# Recognition of a DUF6966 Domain Protein by a Nanobody: A Case Study in Side-Chain Choice

The target was a DUF6966 domain-containing protein from the Terrabacteria group, possibly one domain of a longer chain. The binder was a nanobody of 117 residues. Every structure and every effect on binding described here was inferred by computation, and none was observed in an experiment.

Target sequence: MDYYLQALQTMHYILNSQNDPNAWFENWVKWISKDITDWEFRQNTDHHIRAYGGMGSFNDLPQIRGGNGNYSIIFDLLRSFCYRFAHLYGKVNKPLDELEEEILHDICNADYQPYKVVNEQVTDYLRAGTLLKNIDVIR

Starting nanobody: QVQLVESGGGLVQPGGSLRLSCAASRSLTSLDVAGWYRQAPGKERESVASHELGDALYYADSVKGRFTISRDNAKNTVYLQMNSLKPEDTAVYYCTTYSLRTYELSWGQGTQVTVSS

Predicted complex (target, then binder):
Amino acid sequence: MDYYLQALQTMHYILNSQNDPNAWFENWVKWISKDITDWEFRQNTDHHIRAYGGMGSFNDLPQIRGGNGNYSIIFDLLRSFCYRFAHLYGKVNKPLDELEEEILHDICNADYQPYKVVNEQVTDYLRAGTLLKNIDVIR
Amino acid sequence: QVQLVESGGGLVQPGGSLRLSCAASRSLTSLDVAGWYRQAPGKERESVASHELGDALYYADSVKGRFTISRDNAKNTVYLQMNSLKPEDTAVYYCTTYSLRTYELSWGQGTQVTVSS
Repeated sequence: MDYYLQALQTMHYILNSQNDPNAWFENWVKWISKDITDWEFRQNTDHHIRAYGGMGSFNDLPQIRGGNGNYSIIFDLLRSFCYRFAHLYGKVNKPLDELEEEILHDICNADYQPYKVVNEQVTDYLRAGTLLKNIDVIR
Repeated sequence: QVQLVESGGGLVQPGGSLRLSCAASRSLTSLDVAGWYRQAPGKERESVASHELGDALYYADSVKGRFTISRDNAKNTVYLQMNSLKPEDTAVYYCTTYSLRTYELSWGQGTQVTVSS
């Protein structure tokens, strides 16, 4: 399973797990659901690209909770990955696996990485194809 | 663990019509996406039509205006009405379903459609 699909599915799972009395996450659950479908069936990223930019965009979500505080950290990493992947896929001449690994490497090796231990676990599970399965054992 | 059984394929002349059916072993209301793929010899598999979240419909550009996807939840069946068939539509057609609760993609065995003059 590629990293983009795992990241989308894991973000979808995290968003669905939120206590959402004001329906703030509901529209984004639907949005990511279409991104998953577009990728699984058509390898298309255009809809995900439209999630970003401006006030009220995917970058302006309410605080994500759960996973003993790790869901917000995991979600931020995955969102950054999906943003970069969606903007580059089909626009650079690289194999899929090489593109995904370069993006993951760049995000995880930034000098200001205060969540290094969590990010390394996410990276390991992405590479194993088991991120969603192990989301709740990340510490 | 959704079992999908396609039917309705066959041989048809150009300009003809066929209706494909896909019976699902689980309620269609518990599945978030139901649709059809096709694969022609020597070609990659392509999404043809799907009934997606919010009753949104997808059609490949090559079939728009000729193919219609529909579903009958009471019969647990997805249909693909194929009109004005062309030789380029010749392929094995697969019923597919996807669950956004389990992230499970399921496929049928396929049904052959052949459009030949």

Residues are numbered sequentially along each chain, not by an antibody scheme.

In its modelled pose, the starting nanobody sat against helical residues of the target. From CDR3, Tyr98 formed a hydrogen bond with target Gln9 and packed against Ile36, Glu40 and Phe41. Leu100 lay against His12, Ser33 and Ile36. Tyr103 packed against Gln9, His12 and Leu132, and its side chain hydrogen-bonded to His12 and to the backbone of Gln9 and Tyr13. Leu105 rested on Phe41.

The rest of the binder covered the neighboring surface. Glu52 in CDR2 formed a salt bridge with target Arg42 and packed on Thr37, although target Asp38, of like charge, was close by. Tyr58 packed on Arg42, and Val33 in CDR1 on Phe41. Two framework residues helped: the Tyr37 side chain bonded to the backbone of Phe41 and packed on that residue, while Ser47 hydrogen-bonded to Arg42. This nanobody was the first reference.

## 1. E52N and Y103M

The first design changed two binder positions. E52N replaced the CDR2 glutamate that paired with target Arg42 and packed on Thr37. Y103M replaced the CDR3 tyrosine that packed on Gln9, His12 and Leu132 and hydrogen-bonded around them.

Predicted affinity was far lower, and the reference stayed as it was. The model gave no dependable placement for the complex, so no new contacts can be described. A likely reason is that asparagine carries no charge to pair with Arg42, while methionine has neither an aromatic ring nor a hydroxyl; the two effects cannot be separated.

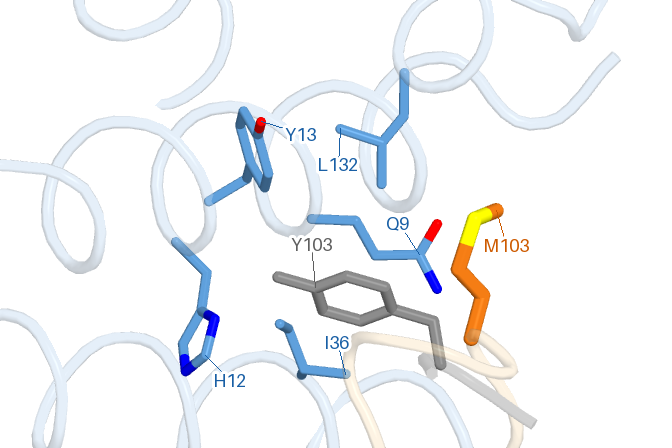
Y103M with target residues Gln9, His12, Tyr13, Ile36 and Leu132; the old side chain is gray, the new one orange and the target's residues blue. These views use one predicted model apiece and draw its polar contacts as dashes; the discussion ignores those that don't recur across predictions.

## 2. L53F and L100F

Both edits exchanged leucine for phenylalanine. In the reference, Leu53 of CDR2 only grazed target Ser33, whereas Leu100 of CDR3 packed on His12, Ser33 and Ile36.

This design was a better predicted binder than the reference, and both edits were carried forward. Phe53 now packed on Lys30, Ser33 and Lys34, and Phe100 kept the same three neighbors as the leucine. The larger aromatic side chains probably covered more of the surface, but this pairing does not show which edit mattered.

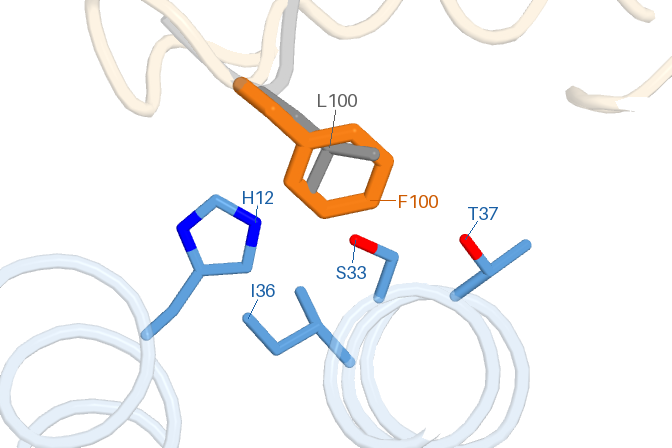
L100F with target residues His12, Ser33, Ile36 and Thr37.

## 3. V33H and F100L

V33H altered the CDR1 valine, which in the new reference packed on target Thr37 and Phe41. F100L returned CDR3 position 100 to leucine, replacing the phenylalanine that lay on His12, Ser33 and Ile36.

The predicted effect was negative, and neither edit was kept. His33 retained Phe41 but not Thr37, and Leu100 retained Ser33 and Ile36 but not His12. Elsewhere, Glu52 exchanged its packing on Thr37 for a hydrogen bond to it, and Phe53 lost Lys34. Reduced nonpolar packing is a plausible cause, with the blame unassigned between the two edits.

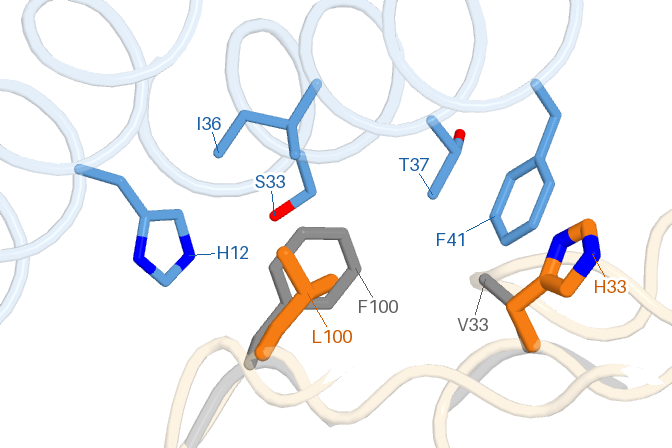
V33H and F100L with target residues His12, Ser33, Ile36, Thr37 and Phe41.

## 4. Y58K and F100T

Here Y58K replaced the CDR2 tyrosine that packed on target Arg42, and F100T replaced the CDR3 phenylalanine set against His12, Ser33 and Ile36.

The pair was predicted to diminish binding severely, so the reference was unchanged. The modelled complex was too uncertain to read contacts from. Lysine would bring a positive charge toward the positive Arg42, and threonine is much smaller than phenylalanine; either could have contributed.

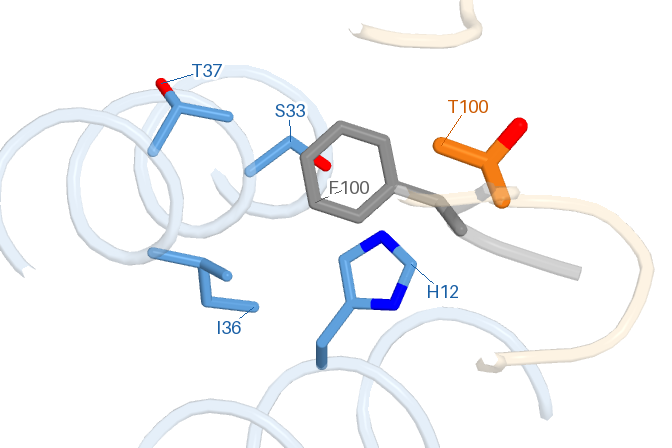
F100T with target residues His12, Ser33, Ile36 and Thr37.

## 5. E52D and F100Y

E52D shortened the acidic side chain that formed the salt bridge with target Arg42 and packed on Thr37. F100Y added a hydroxyl to the aromatic ring that packed on His12, Ser33 and Ile36.

Although both replacements were conservative, the modelled interaction became much weaker, and the reference stood. No trustworthy pose emerged. Aspartate keeps the charge but has a shorter reach, and tyrosine places a polar group on a side chain that had served by packing. Both are possible explanations, and neither was isolated.

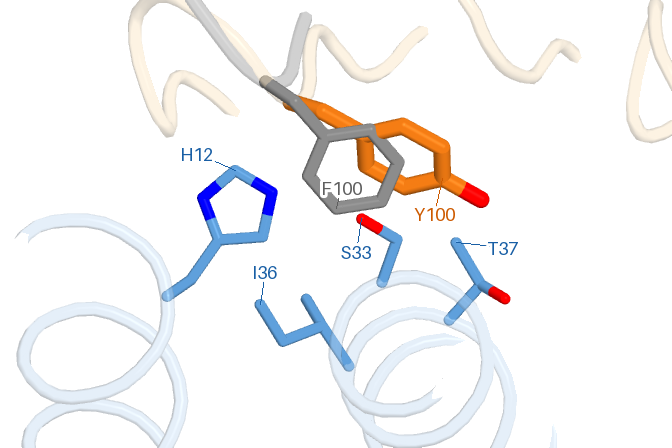
F100Y with target residues His12, Ser33, Ile36 and Thr37.

## 6. Y98N and F100R

Both edits fell in CDR3. Tyr98 hydrogen-bonded to target Gln9 and packed on Ile36, Glu40 and Phe41; Y98N put a small polar side chain there. F100R put a long, charged one in place of the phenylalanine on His12, Ser33 and Ile36.

This was a far poorer predicted binder, and the reference remained in place. The prediction did not settle on a reliable arrangement. The simplest inference is that two aromatic side chains were lost at once from neighboring parts of the interface.

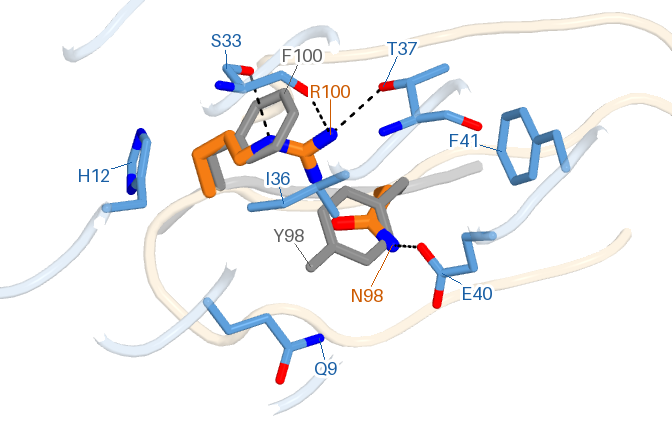
Y98N and F100R with target residues Gln9, His12, Ser33, Ile36, Thr37, Glu40 and Phe41.

## 7. F100I and L105F

F100I replaced the aromatic side chain on target His12, Ser33 and Ile36 with a branched aliphatic one. L105F did roughly the reverse further along CDR3, where Leu105 packed on Phe41.

Predicted affinity was lower, and the reference was retained. Ile100 kept only His12. Phe105 reached more of the target, packing on Leu5, Ile36, Glu40 and Phe41, while the Tyr103 backbone gained a hydrogen bond to Gln9 and Trp107 packed on Glu40. In exchange, Glu52 lost its packing on Thr37, Phe53 lost Lys34 and Tyr98 lost Phe41. The new contacts at 105 apparently did not compensate for the losses elsewhere.

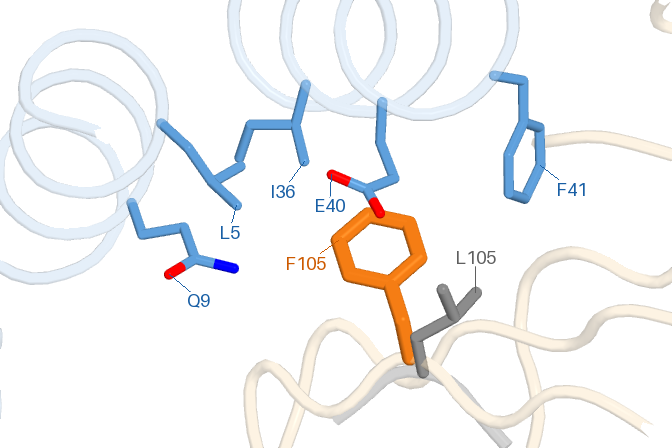
L105F with target residues Leu5, Gln9, Ile36, Glu40 and Phe41.

## 8. E52Q and Y103W

E52Q kept the approximate size of the glutamate but removed the charge that met target Arg42. Y103W enlarged a CDR3 tyrosine that packed on Gln9, His12, Tyr13 and Leu132 and whose side chain hydrogen-bonded to His12 and the backbone of Tyr13.

The predicted effect was strongly negative, and the reference did not change. The contacts could not be assigned with any confidence. Glutamine cannot form the salt bridge, and tryptophan, though aromatic, lacks the tyrosine hydroxyl and is bulkier; the pair leaves their shares unknown.

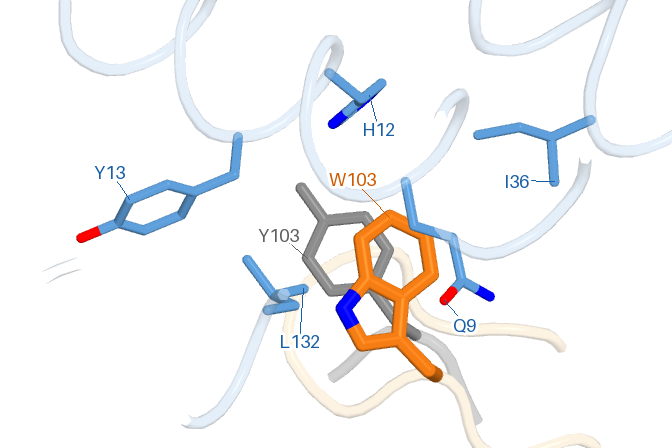
Y103W with target residues Gln9, His12, Tyr13, Ile36 and Leu132.

## 9. T96S and Y103F

T96S trimmed a CDR3 threonine that made only marginal contact with target Phe41. Y103F removed just the hydroxyl from the tyrosine that packed on Gln9, His12, Tyr13 and Leu132 and hydrogen-bonded to His12 and the backbone of Tyr13.

The modelled interaction was much weaker, so the reference was kept. Ser96 touched Phe41 as slightly as before. Phe103 still packed on Gln9, His12 and Leu132, but both side-chain hydrogen bonds and the packing on Tyr13 were gone, and Phe100 lost His12. The missing hydroxyl is the likeliest cause, though T96S was present too.

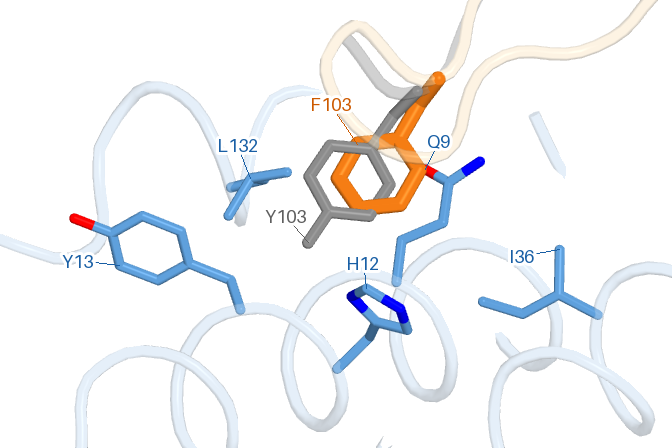
Y103F with target residues Gln9, His12, Tyr13, Ile36 and Leu132.

## 10. Y58K and F100Y

Y58K again placed lysine where the CDR2 tyrosine packed on target Arg42. It was joined by F100Y, at the CDR3 position packed on His12, Ser33 and Ile36.

The design was predicted to bind far less well than the reference, which was left unaltered. Its pose was not reliable enough to interpret. Like charges at Lys58 and Arg42 offer one plausible reason, but the added hydroxyl at position 100 may also have counted.

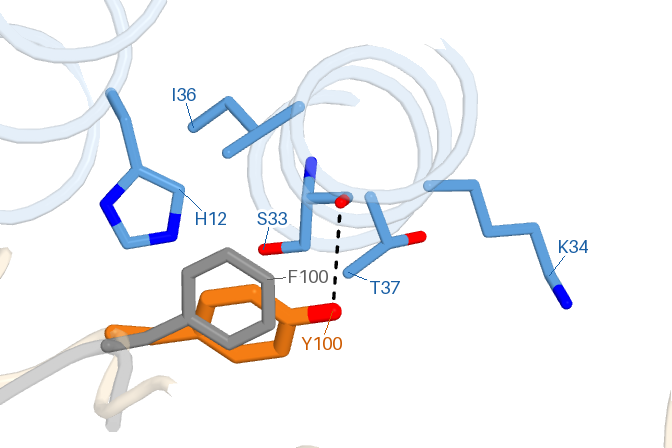
F100Y with target residues His12, Ser33, Lys34, Ile36 and Thr37.

## 11. T96L and F100Y

T96L exchanged the small, polar CDR3 residue at the edge of target Phe41 for a larger nonpolar one. F100Y changed the phenylalanine on His12, Ser33 and Ile36.

Predicted affinity dropped sharply, and neither edit was adopted. Again the model offered no firm position for the binder. A polar hydroxyl at 100 may have been unwelcome, but leucine at 96 could equally have disturbed the loop; the contacts cannot decide.

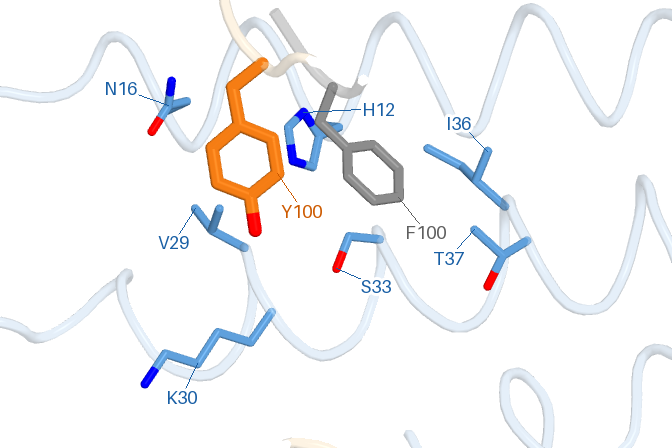
F100Y with target residues His12, Asn16, Val29, Lys30, Ser33, Ile36 and Thr37.

## 12. Y58W and L105T

Y58W put a larger aromatic side chain at the CDR2 position packed on target Arg42. L105T exchanged a nonpolar CDR3 residue, packed on Phe41, for a smaller one with a hydroxyl.

The pair was predicted to boost binding, and both edits entered the reference. Trp58 still packed on Arg42. Thr105 still packed on Phe41 and also hydrogen-bonded to Glu40. Ser50 gained a hydrogen bond to Arg42, and the Tyr103 backbone gained one to Gln9. The polar partner for Glu40 may explain part of the gain, but Y58W came with it.

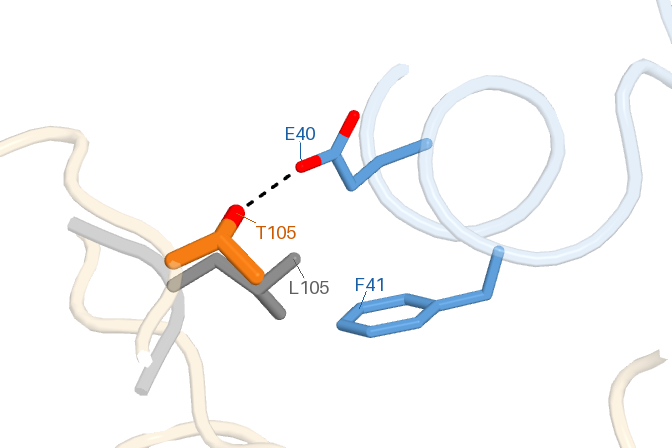
L105T with target residues Glu40 and Phe41.

## 13. F53L and W58Y

Both edits restored starting residues in CDR2. Phe53 packed on target Ser33 and Lys34, and Trp58 packed on Arg42; F53L and W58Y brought back leucine and tyrosine.

This was a better predicted binder than the reference, and both edits were carried forward, leaving Phe100 and Thr105 as the differences from the start. Leu53 merely brushed Ser33, Tyr58 still packed on Arg42, and the Ser50 hydrogen bond to Arg42 disappeared. These contacts do not explain the improvement.

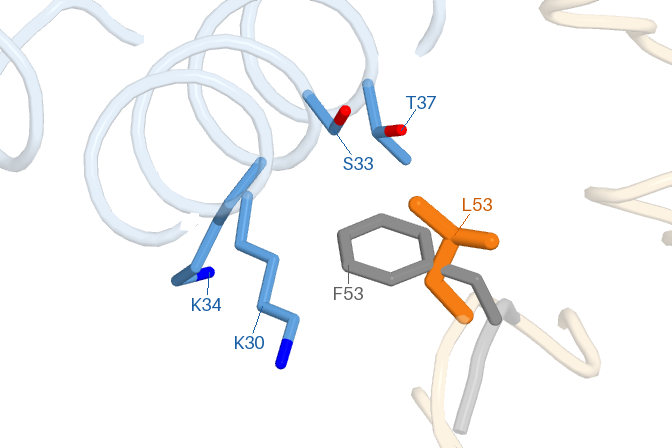
F53L with target residues Lys30, Ser33, Lys34 and Thr37.

## 14. T97V and Y98N

T97V changed a CDR3 threonine that met target Phe41 only in passing. Y98N removed the neighboring tyrosine, which hydrogen-bonded to Gln9 and packed on Ile36 and Phe41.

The modelled interaction was far weaker, and the reference was preserved. Val97 had no lasting target contact. Asn98 hydrogen-bonded to Glu40 but lost all the tyrosine's former contacts, and the Tyr103 backbone lost its bond to Gln9. One new polar contact probably could not replace the aromatic packing, though T97V was not tested separately.

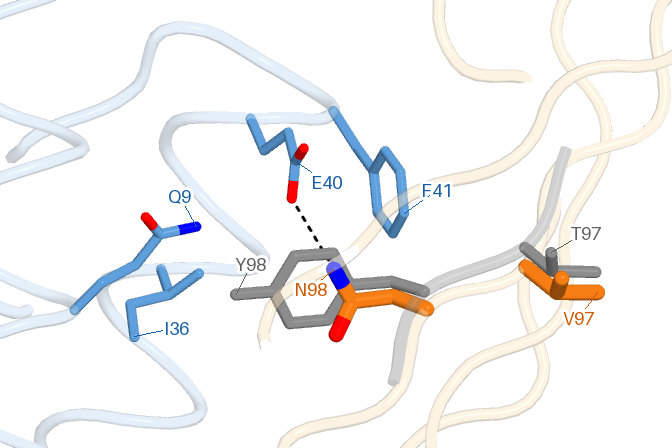
T97V and Y98N with target residues Gln9, Ile36, Glu40 and Phe41.

## 15. F100Y and Y103E

F100Y acted on the CDR3 phenylalanine packed on target His12, Ser33 and Ile36. Y103E replaced the tyrosine that packed on Gln9, His12, Tyr13 and Leu132 and hydrogen-bonded to His12 and the Tyr13 backbone.

The predicted effect was heavily negative, and the reference held. No clear binding arrangement was found. Glutamate supplies a charge but no ring, a likely handicap where Tyr103 had packed broadly; F100Y may have added to it.

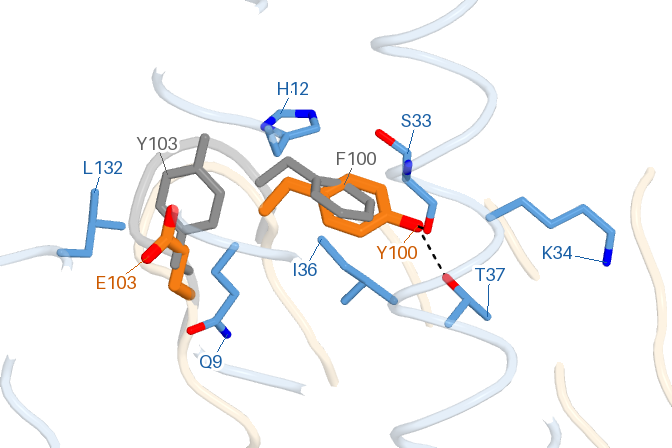
F100Y and Y103E with target residues Gln9, His12, Ser33, Lys34, Ile36, Thr37 and Leu132.

## 16. E52P and Y103W

E52P removed the CDR2 side chain that packed on target Thr37 and formed the salt bridge with Arg42. Y103W placed the larger indole where tyrosine packed on Gln9, His12, Tyr13 and Leu132 and bonded to His12 and the Tyr13 backbone.

The design was a far poorer predicted binder, and the reference was not replaced. The model could not fix the complex in one credible position. Proline cannot supply the negative charge, and tryptophan lacks the tyrosine hydroxyl, so either edit may have been harmful.

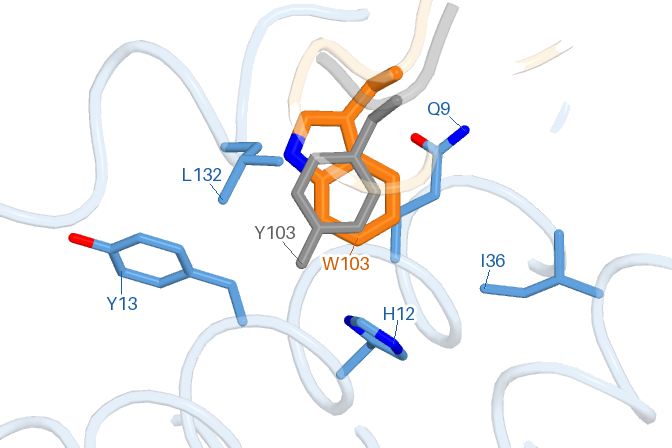
Y103W with target residues Gln9, His12, Tyr13, Ile36 and Leu132.

## 17. E52L and F100N

E52L exchanged the acidic partner of target Arg42, which also packed on Thr37, for a nonpolar side chain. F100N put a small polar one in place of the phenylalanine on His12, Ser33 and Ile36.

Predicted affinity was lower, and the reference remained. The binder also adopted a different pose. Leu52 packed on Lys30, while Asn100 made only faint contact with His12 and Asn16. Losing the salt bridge and the aromatic packing together could account for the shift, but their contributions are inseparable.

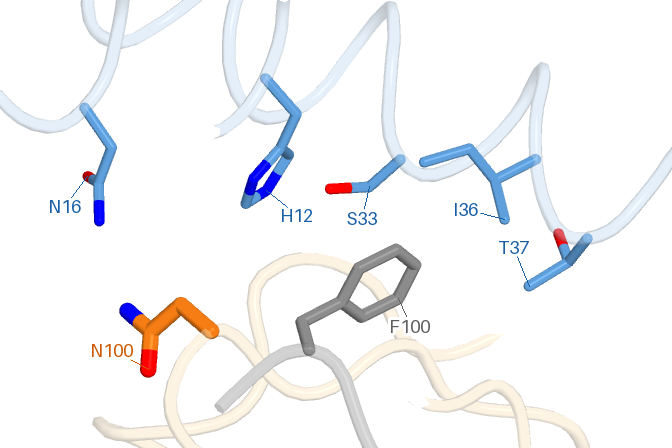
F100N with target residues His12, Asn16, Ser33, Ile36 and Thr37.

## 18. E52G and L53F

E52G stripped away the side chain that packed on target Thr37 and formed the salt bridge with Arg42. L53F brought phenylalanine back to the adjacent CDR2 position, where leucine barely met Ser33.

The pair was predicted to diminish binding greatly, and the reference kept its sequence. Gly52 held no stable contact, while Phe53 packed on Ser33. The Ser47 side chain bonded to the Phe41 backbone, Ser50 packed on Phe41 and Tyr98 on Gln9. However, Tyr37 lost its bond to the Phe41 backbone, and Thr105 lost its packing on Glu40 and Phe41. The missing charge at 52 is a likely contributor.

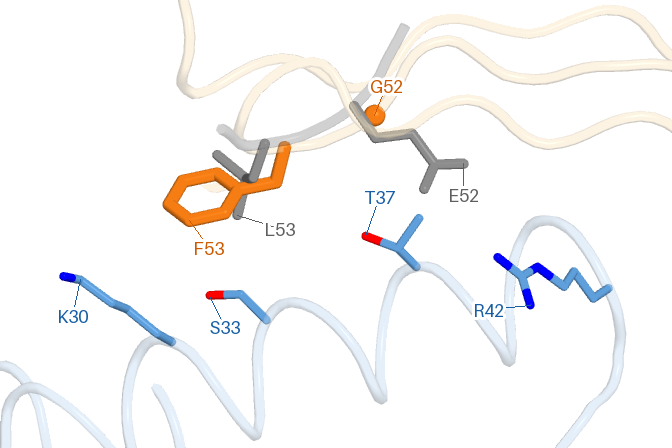
E52G and L53F with target residues Lys30, Ser33, Thr37 and Arg42.

## The final design

The overall best was the reference established by design 13. It differed from the starting nanobody by L100F and L105T, and its predicted affinity was far higher.

Final nanobody: QVQLVESGGGLVQPGGSLRLSCAASRSLTSLDVAGWYRQAPGKERESVASHELGDALYYADSVKGRFTISRDNAKNTVYLQMNSLKPEDTAVYYCTTYSFRTYETSWGQGTQVTVSS

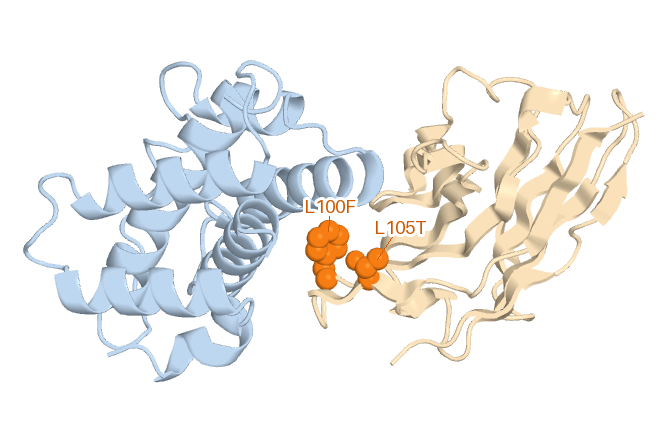
The whole final complex, with the target in pale blue, the binder in pale orange and the side chains that differ from the start as orange spheres.

## What this target wants from a binder

The predictions favored an aromatic CDR3 surface with a few well-placed polar groups. At 103, tyrosine was the best choice tried: it packed on target Gln9, His12, Tyr13 and Leu132 while its side chain hydrogen-bonded to His12 and the Tyr13 backbone. Methionine, phenylalanine, tryptophan and glutamate all appeared in much weaker designs. The phenylalanine result points most directly to the hydroxyl, with slight doubt from T96S. At 98, tyrosine was also favored, since both designs with asparagine fared far worse.

Position 100 favored phenylalanine against His12, Ser33 and Ile36. Leucine, isoleucine, threonine, asparagine, arginine and tyrosine all came in weaker designs once phenylalanine was in place. Every one had a companion edit, so the preference is consistent but not isolated. Position 105 favored threonine, which could pack on Phe41 and hydrogen-bond to Glu40; phenylalanine there touched more residues without a predicted benefit.

In CDR2, position 52 favored glutamate, which paired with Arg42 and packed on Thr37. Asparagine, aspartate, glutamine, proline, leucine and glycine all appeared in losing pairs, so it is prudent to keep both its charge and its length. Position 58 suited an aromatic residue against Arg42, and lysine is best avoided there. Position 53 remained unsettled, because phenylalanine and leucine each appeared in improved designs. In CDR1, valine at 33 was the safer choice over histidine, on the evidence of one paired test.

The broader lesson is to preserve the aromatic packing and the salt bridge before seeking new contacts. Extra contacts did not reliably bring higher predicted affinity, and edits made in pairs leave the credit and the blame shared.